Substitutions in an antibody Fv against a LysM domain protein

The target was a LysM peptidoglycan-binding domain-containing protein from an Anaerolineae bacterium, possibly just one domain of it: MQAKAEAAAQARDALGRGSQPVGTRGVLGGSERTHVVVAGDSLYKIAAHFYGNGNRWPEIFEANKDIIKNPRIIRPGQKLRIP

The starting binder was an antibody Fv: VH: QVQLVESGGGLVQPGGSLRLSCAASGLTVSDYIMNWVRQAPGKGLEWVSVIFVSGRTKYADSVKGRFTISRHNSKNTLYLEMNSLRPEDTAVYYCARMPFSPDEIEAVWGQGTTVTVSS VL: DIQLTQSPSSLSASVGDRVTITCQASQDIDNFLNWYQQKPGKAPKLLIYDASKLQTGVPSRFSASGSGTDFTFTISSLQPEDIATYYCQHYDFSSGAYTTFGGGTKVEIK

Predicted structure:
């Protein structure tokens, strides 16, 4: 997906404008972070973690329609783009 | 105390325009997925439009191209701009925050504002 | 688009009766279905979300079940304060439409 080889942050990334953790904080301008789904995740919880607002879960769903067909069903091991 | 208060309804002729407002208190409109729902006299509920936190919008087919949902974040207010009004748009219009899946269970509705489209 | 067909359109029952309302979706909607109660002159009130989950503060005589295309809403023992119109409501993210409502069921005490 990302031609600028985005770096995914698996740790608890703080949501910020164009910033990412040190492994990911240097990837700006067209870069994309990712999250590998673990047991107990939902799109709402992932959105709450990355954006501070679970109601932004549709943004994650729209960015991952090639992987997720039903927004209630995500599986451990899926690598989701976090826009 | 979360509250949504609609205003701006009234009598308008077919082909006319009207802007509805939904003033929010106790919630920040830009943090929630917000909806307009209408109810024609003696009829059921009909979803009209949604604005997502991202700012993306969707509309019922019956209003596409005629209605625009928007928000003004500093006024904490949701809007519905209605153009090319038709008699079938006559209804009570509610703004609403409706729940998502298991992690969000709160629903908040305003009292509604009445729009009458008649010659 | 998804259509919801609610049955019956109206019913009349005695206090204490079991009341059952059905909602049928035009295609599989998983459990993305809510139930609302609306009393005359009032905004709708959410009772059931995600097909079967009772909203906080809603009396336990209300229940619902179903998934896919067929959904059922039940009042186990009808009370005078339950006079209202009941709506099923679907939210759908896969089609781009956010939500739709059934036609409603008016419940009266005889």

All structures and binding outcomes here came from prediction, not measurement. Residues are numbered sequentially along each chain.

The site combined helical target residues, including Y44, W57, P58 and E59, with loop residues around N55 and R72. The first two heavy-chain CDRs met the target between N53 and E59, and the third reached S42, Y44 and R72. The light chain covered target W57 and N70 to R72.

1. The first round tried heavy V53H, replacing a CDR-H2 valine that rested against target N55 and R56. Predicted affinity decreased, and the starting design remained the current lead. The variant could not be placed reliably, so crowding by the larger ring is only a possible explanation.

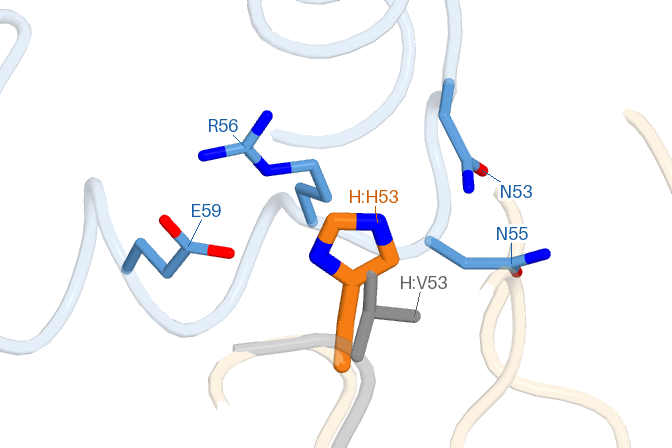
Heavy V53H is overlaid on the earlier pose, with the old side chain gray, the new one orange, and target N53, N55, R56 and E59 blue. Only one of the repeated predictions is pictured each time, with dashes for its possible hydrogen bonds; the text goes by what most predictions agree on, which may be fewer bonds.

2. Next came heavy D103E + light F32D. The CDR-H3 aspartate had hydrogen-bonded to target S42 and touched Y44, while the CDR-L1 phenylalanine lay against target N70 and R72. Predicted affinity increased, and both substitutions were carried forward. In a shifted pose, heavy E103 kept the same partners, light D32 formed a salt bridge with target R72, and light F93 reached target F61. The new charge pair is a plausible cause, although neither substitution was tested alone.

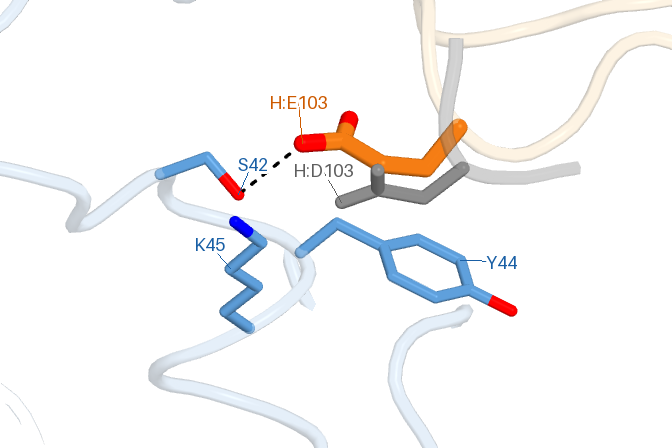
Heavy D103E is shown with target S42, Y44 and K45.

3. Heavy F52S + V53I altered neighbors in CDR-H2, the phenylalanine covering target P58 and the valine meeting target N55 and R56. The calculation strongly disfavored the pair, and it was dropped. No dependable pose emerged. Aromatic rings often stack well on proline, so serine may have given up useful packing, but the bulkier isoleucine could also have contributed.

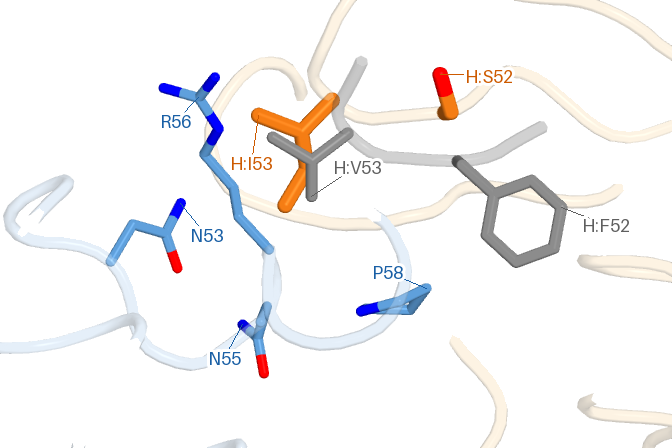
Heavy F52S + V53I appears beside target N53, N55, R56 and P58.

4. Heavy D31S + light D32T removed two aspartates. The first, in CDR-H1, made backbone hydrogen bonds to target N53 and N55, and the second paired with target R72. Predicted affinity was lower, so both aspartates stayed. The pose moved, heavy S31 kept only the bond to target N53, and light T32 touched target R72 without a compensating charge. Either loss could account for the decline.

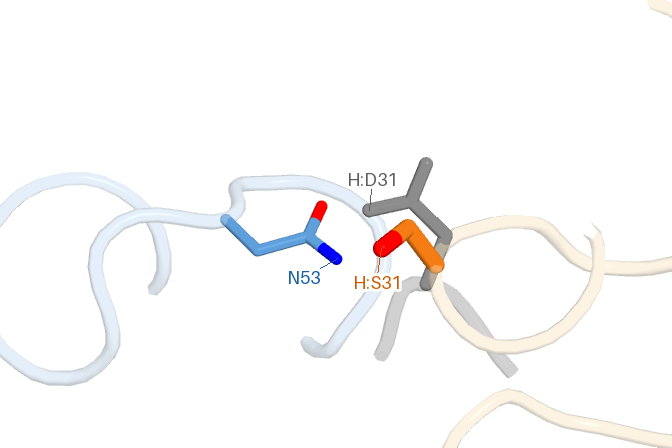
Heavy D31S is drawn with target N53.

5. In heavy E106P + light N31S, the CDR-H3 glutamate had no persistent target partner, and the CDR-L1 asparagine only grazed target R72. The combination was expected to enhance affinity and became the current lead. Neither new residue held a contact, but the pose shifted so that heavy E104 and I105 replaced heavy E103 against target Y44. Proline restricts the backbone and may have reshaped CDR-H3, though its effect cannot be separated from the serine's.

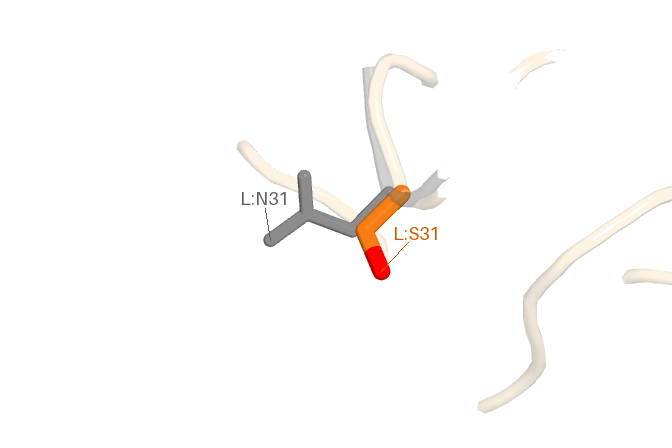
Light N31S is shown with the old binder overlaid on the new pose and no target residue near enough to draw.

6. Heavy I33L changed the branching of a CDR-H1 side chain that leaned on target P58. The calculation disfavored it, and isoleucine was retained. Leucine still reached target P58 and added N55, so the contacts do not explain the result.

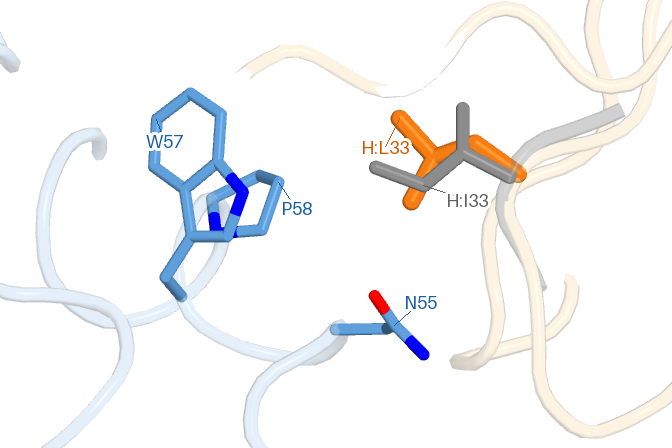
Heavy I33L appears with target N55, W57 and P58.

7. Heavy F52R + I105T put polar side chains where hydrophobic ones had met target P58 and Y44, respectively. Predicted affinity decreased, leaving the current lead in place. Heavy R52 still touched target P58 and gained a salt bridge to E62, while heavy T105 hydrogen-bonded to target Y44 and N55. Burying polar groups means stripping away their water, and the new bonds may not have repaid that cost.

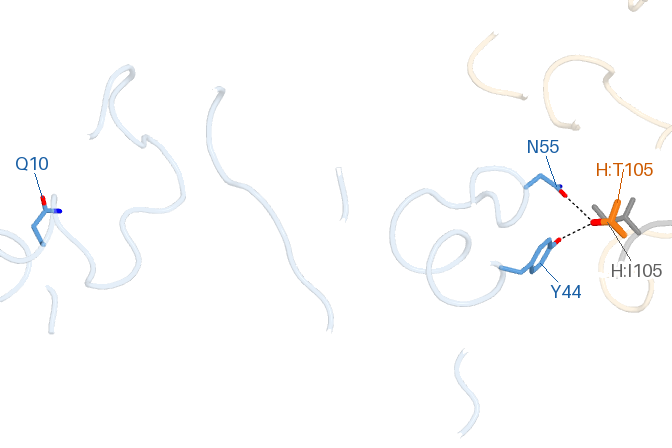
Heavy I105T is shown with target Q10, Y44 and N55.

8. This round combined heavy V53E + E104L, replacing the valine beside target N55 and R56 and the CDR-H3 glutamate against target Y44. Predicted affinity was much lower, and neither was kept. A glutamate near target R56 might look complementary, but there was no trustworthy pose to support such a pairing or to show which substitution did the damage.

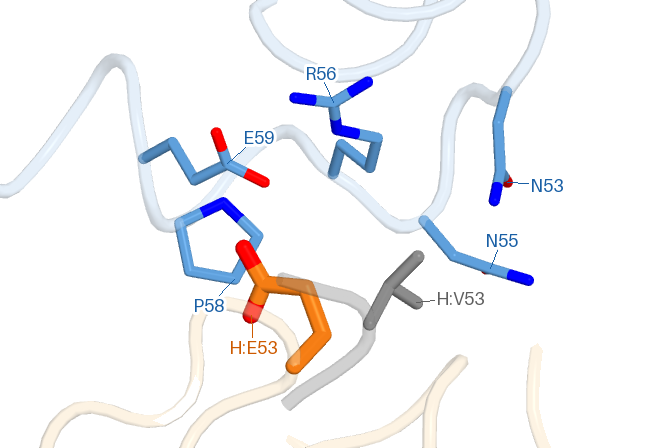
Heavy V53E is drawn among target N53, N55, R56, P58 and E59.

9. Light D30S shortened a CDR-L1 residue that hydrogen-bonded to target N70. Predicted affinity was essentially unchanged, and the current lead kept its aspartate. Serine made no lasting contact, suggesting that the bond was worth little, perhaps because water could replace it.

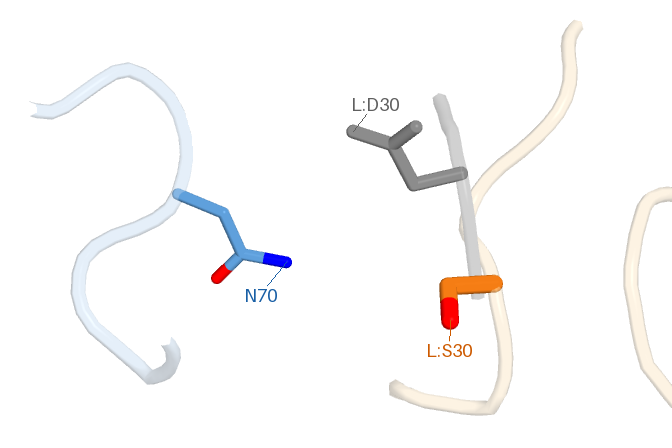
Light D30S appears with target N70.

10. Heavy I33Y + light D30E enlarged both the isoleucine on target P58 and the aspartate bonded to target N70. Together they were expected to reduce affinity sharply and were discarded. Light E30 preserved its hydrogen bond, but the pose shifted and heavy Y33 left target P58 for N55 and W57, hydrogen-bonding to the latter. Since leucine had also been disfavored at heavy 33, a poor fit there seems the likelier cause.

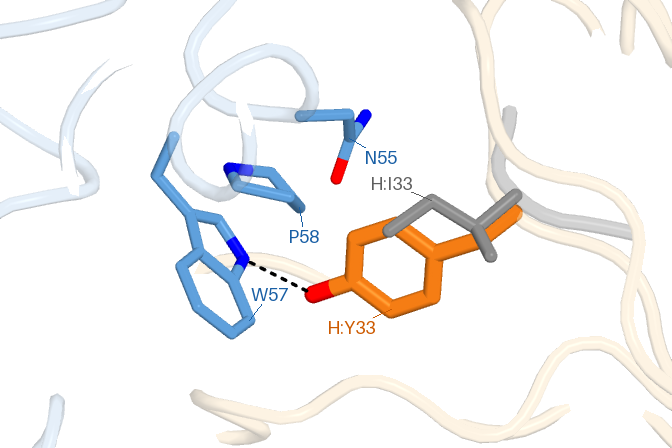
Heavy I33Y is shown beside target N55, W57 and P58.

11. Heavy V53H + light D50M revisited the valine at target N55 and R56 and also replaced a CDR-L2 aspartate salt-bridged to target R72. A large decrease in predicted affinity left the current lead standing. The pose was too uncertain to interpret. Histidine had already been disfavored alone in the starting design, so methionine's share remained unclear.

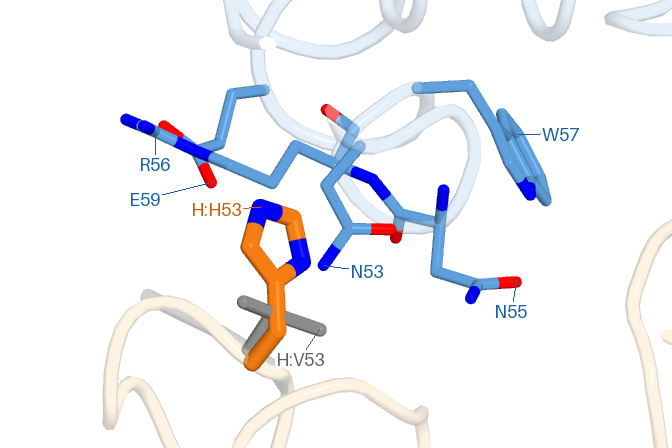
Heavy V53H is overlaid on the earlier pose with target N53, N55, R56, W57 and E59.

12. Heavy L27N exchanged a CDR-H1 leucine that had no stable contact with the target. The calculation showed no clear preference, and leucine stayed. Asparagine found no regular partner either, as would be expected of a position outside the interface.

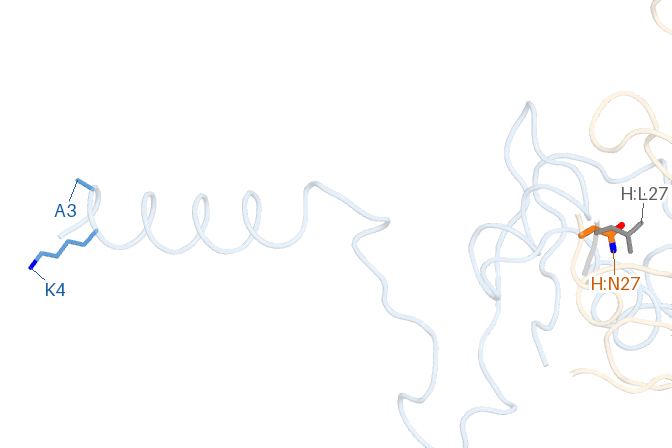
Heavy L27N is drawn with target A3 and K4.

13. Heavy F52W enlarged the aromatic ring lying on target P58. Predicted affinity was lower, so phenylalanine remained. Tryptophan kept that contact and extended to target E62. As with arginine earlier, extra reach came with no predicted gain, which hints that the smaller ring fitted this surface better.

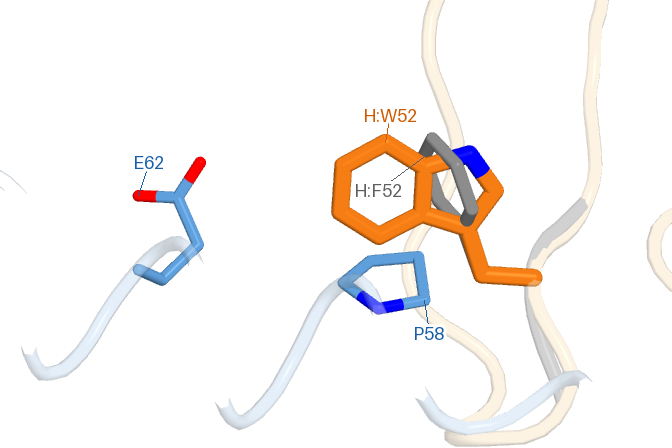
Heavy F52W appears with target P58 and E62, the old binder overlaid on the new pose.

14. Heavy S54G + R56K changed a CDR-H2 serine touching target E59 and an arginine that lay against target E62 and formed a salt bridge with it. The pair was disfavored by the calculation and set aside. Glycine only brushed target E59, and lysine held no target contact. Positive charge alone may not replace arginine's reach and broad guanidinium group, although glycine could also have loosened the loop.

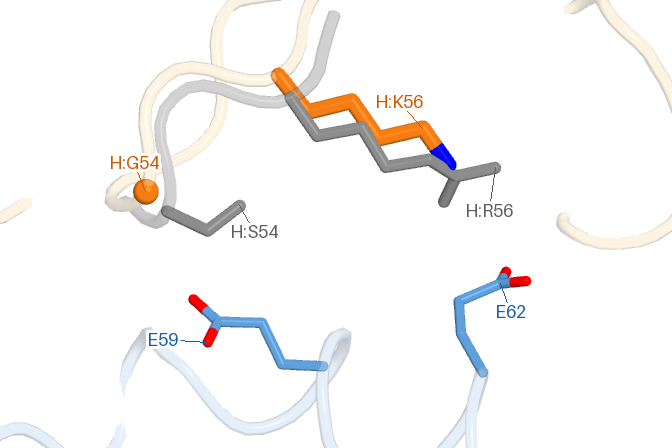
Heavy S54G + R56K is shown with target E59 and E62.

15. Light D50P replaced the CDR-L2 aspartate that both touched target R72 and paired with its charge. Predicted affinity was higher, and the proline was kept. It stayed against target R72 without the salt bridge. In the shifted pose, heavy E103 hydrogen-bonded to target S42 and gained contact with Y44 and K45, while heavy I105 left target Y44. With light D32 already paired to the arginine, a second carboxylate may have been worth less than a compact nonpolar contact and the reseating of CDR-H3.

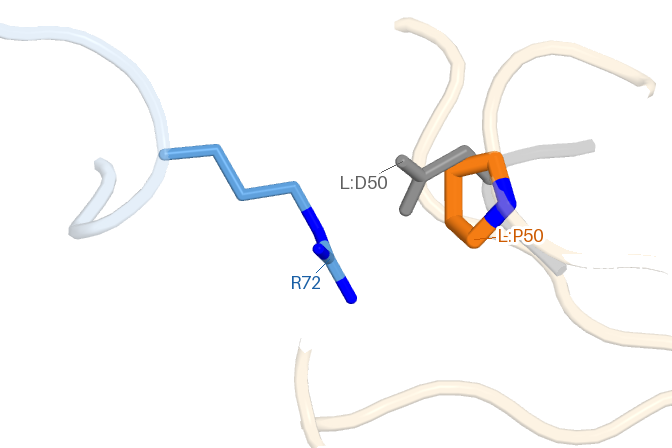
Light D50P is drawn beside target R72.

The best design overall carried heavy D103E + E106P and light N31S + F32D + D50P. Its interface was modelled with confidence, and its predicted affinity was far higher than at the start. Its sequence was: VH: QVQLVESGGGLVQPGGSLRLSCAASGLTVSDYIMNWVRQAPGKGLEWVSVIFVSGRTKYADSVKGRFTISRHNSKNTLYLEMNSLRPEDTAVYYCARMPFSPEEIPAVWGQGTTVTVSS VL: DIQLTQSPSSLSASVGDRVTITCQASQDIDSDLNWYQQKPGKAPKLLIYPASKLQTGVPSRFSASGSGTDFTFTISSLQPEDIATYYCQHYDFSSGAYTTFGGGTKVEIK

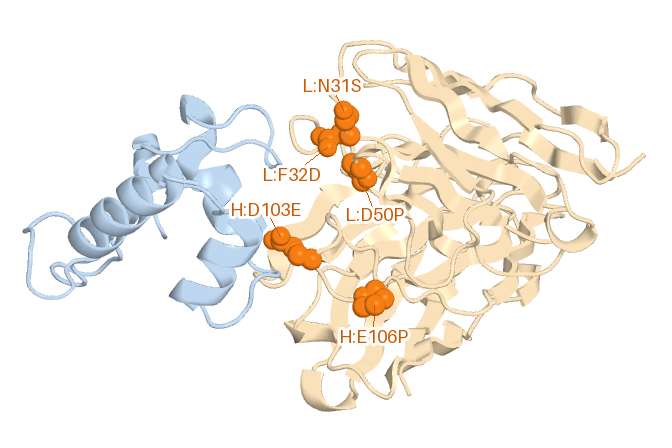
The whole final complex is shown with the target pale blue, the binder pale orange, and side chains that differ from the start as orange spheres.

Against this target, the predictions favored an acid at light 32 to pair with target R72, with light P50 and heavy F100 giving that arginine nonpolar neighbors and F100 adding a backbone hydrogen bond. In the preferred model, the aromatic residues heavy F100 and light F93, neither of them varied, covered target W57 and P71. Glutamates at heavy 103 and 104 engaged the patch around target Y44, with proline following at heavy 106.

Along target N53 to E62, the calculation preferred the original heavy-chain residues: aspartate at 31, isoleucine at 33 and phenylalanine at 52 against target P58, a small valine at 53, serine at 54, and arginine at 56 to reach target E62. Heavy 27 and light 30 each tolerated a change. The predictions argued against enlarging heavy 33, 52 or 53, and against trading well-fitted hydrophobic contacts for additional polar bonds.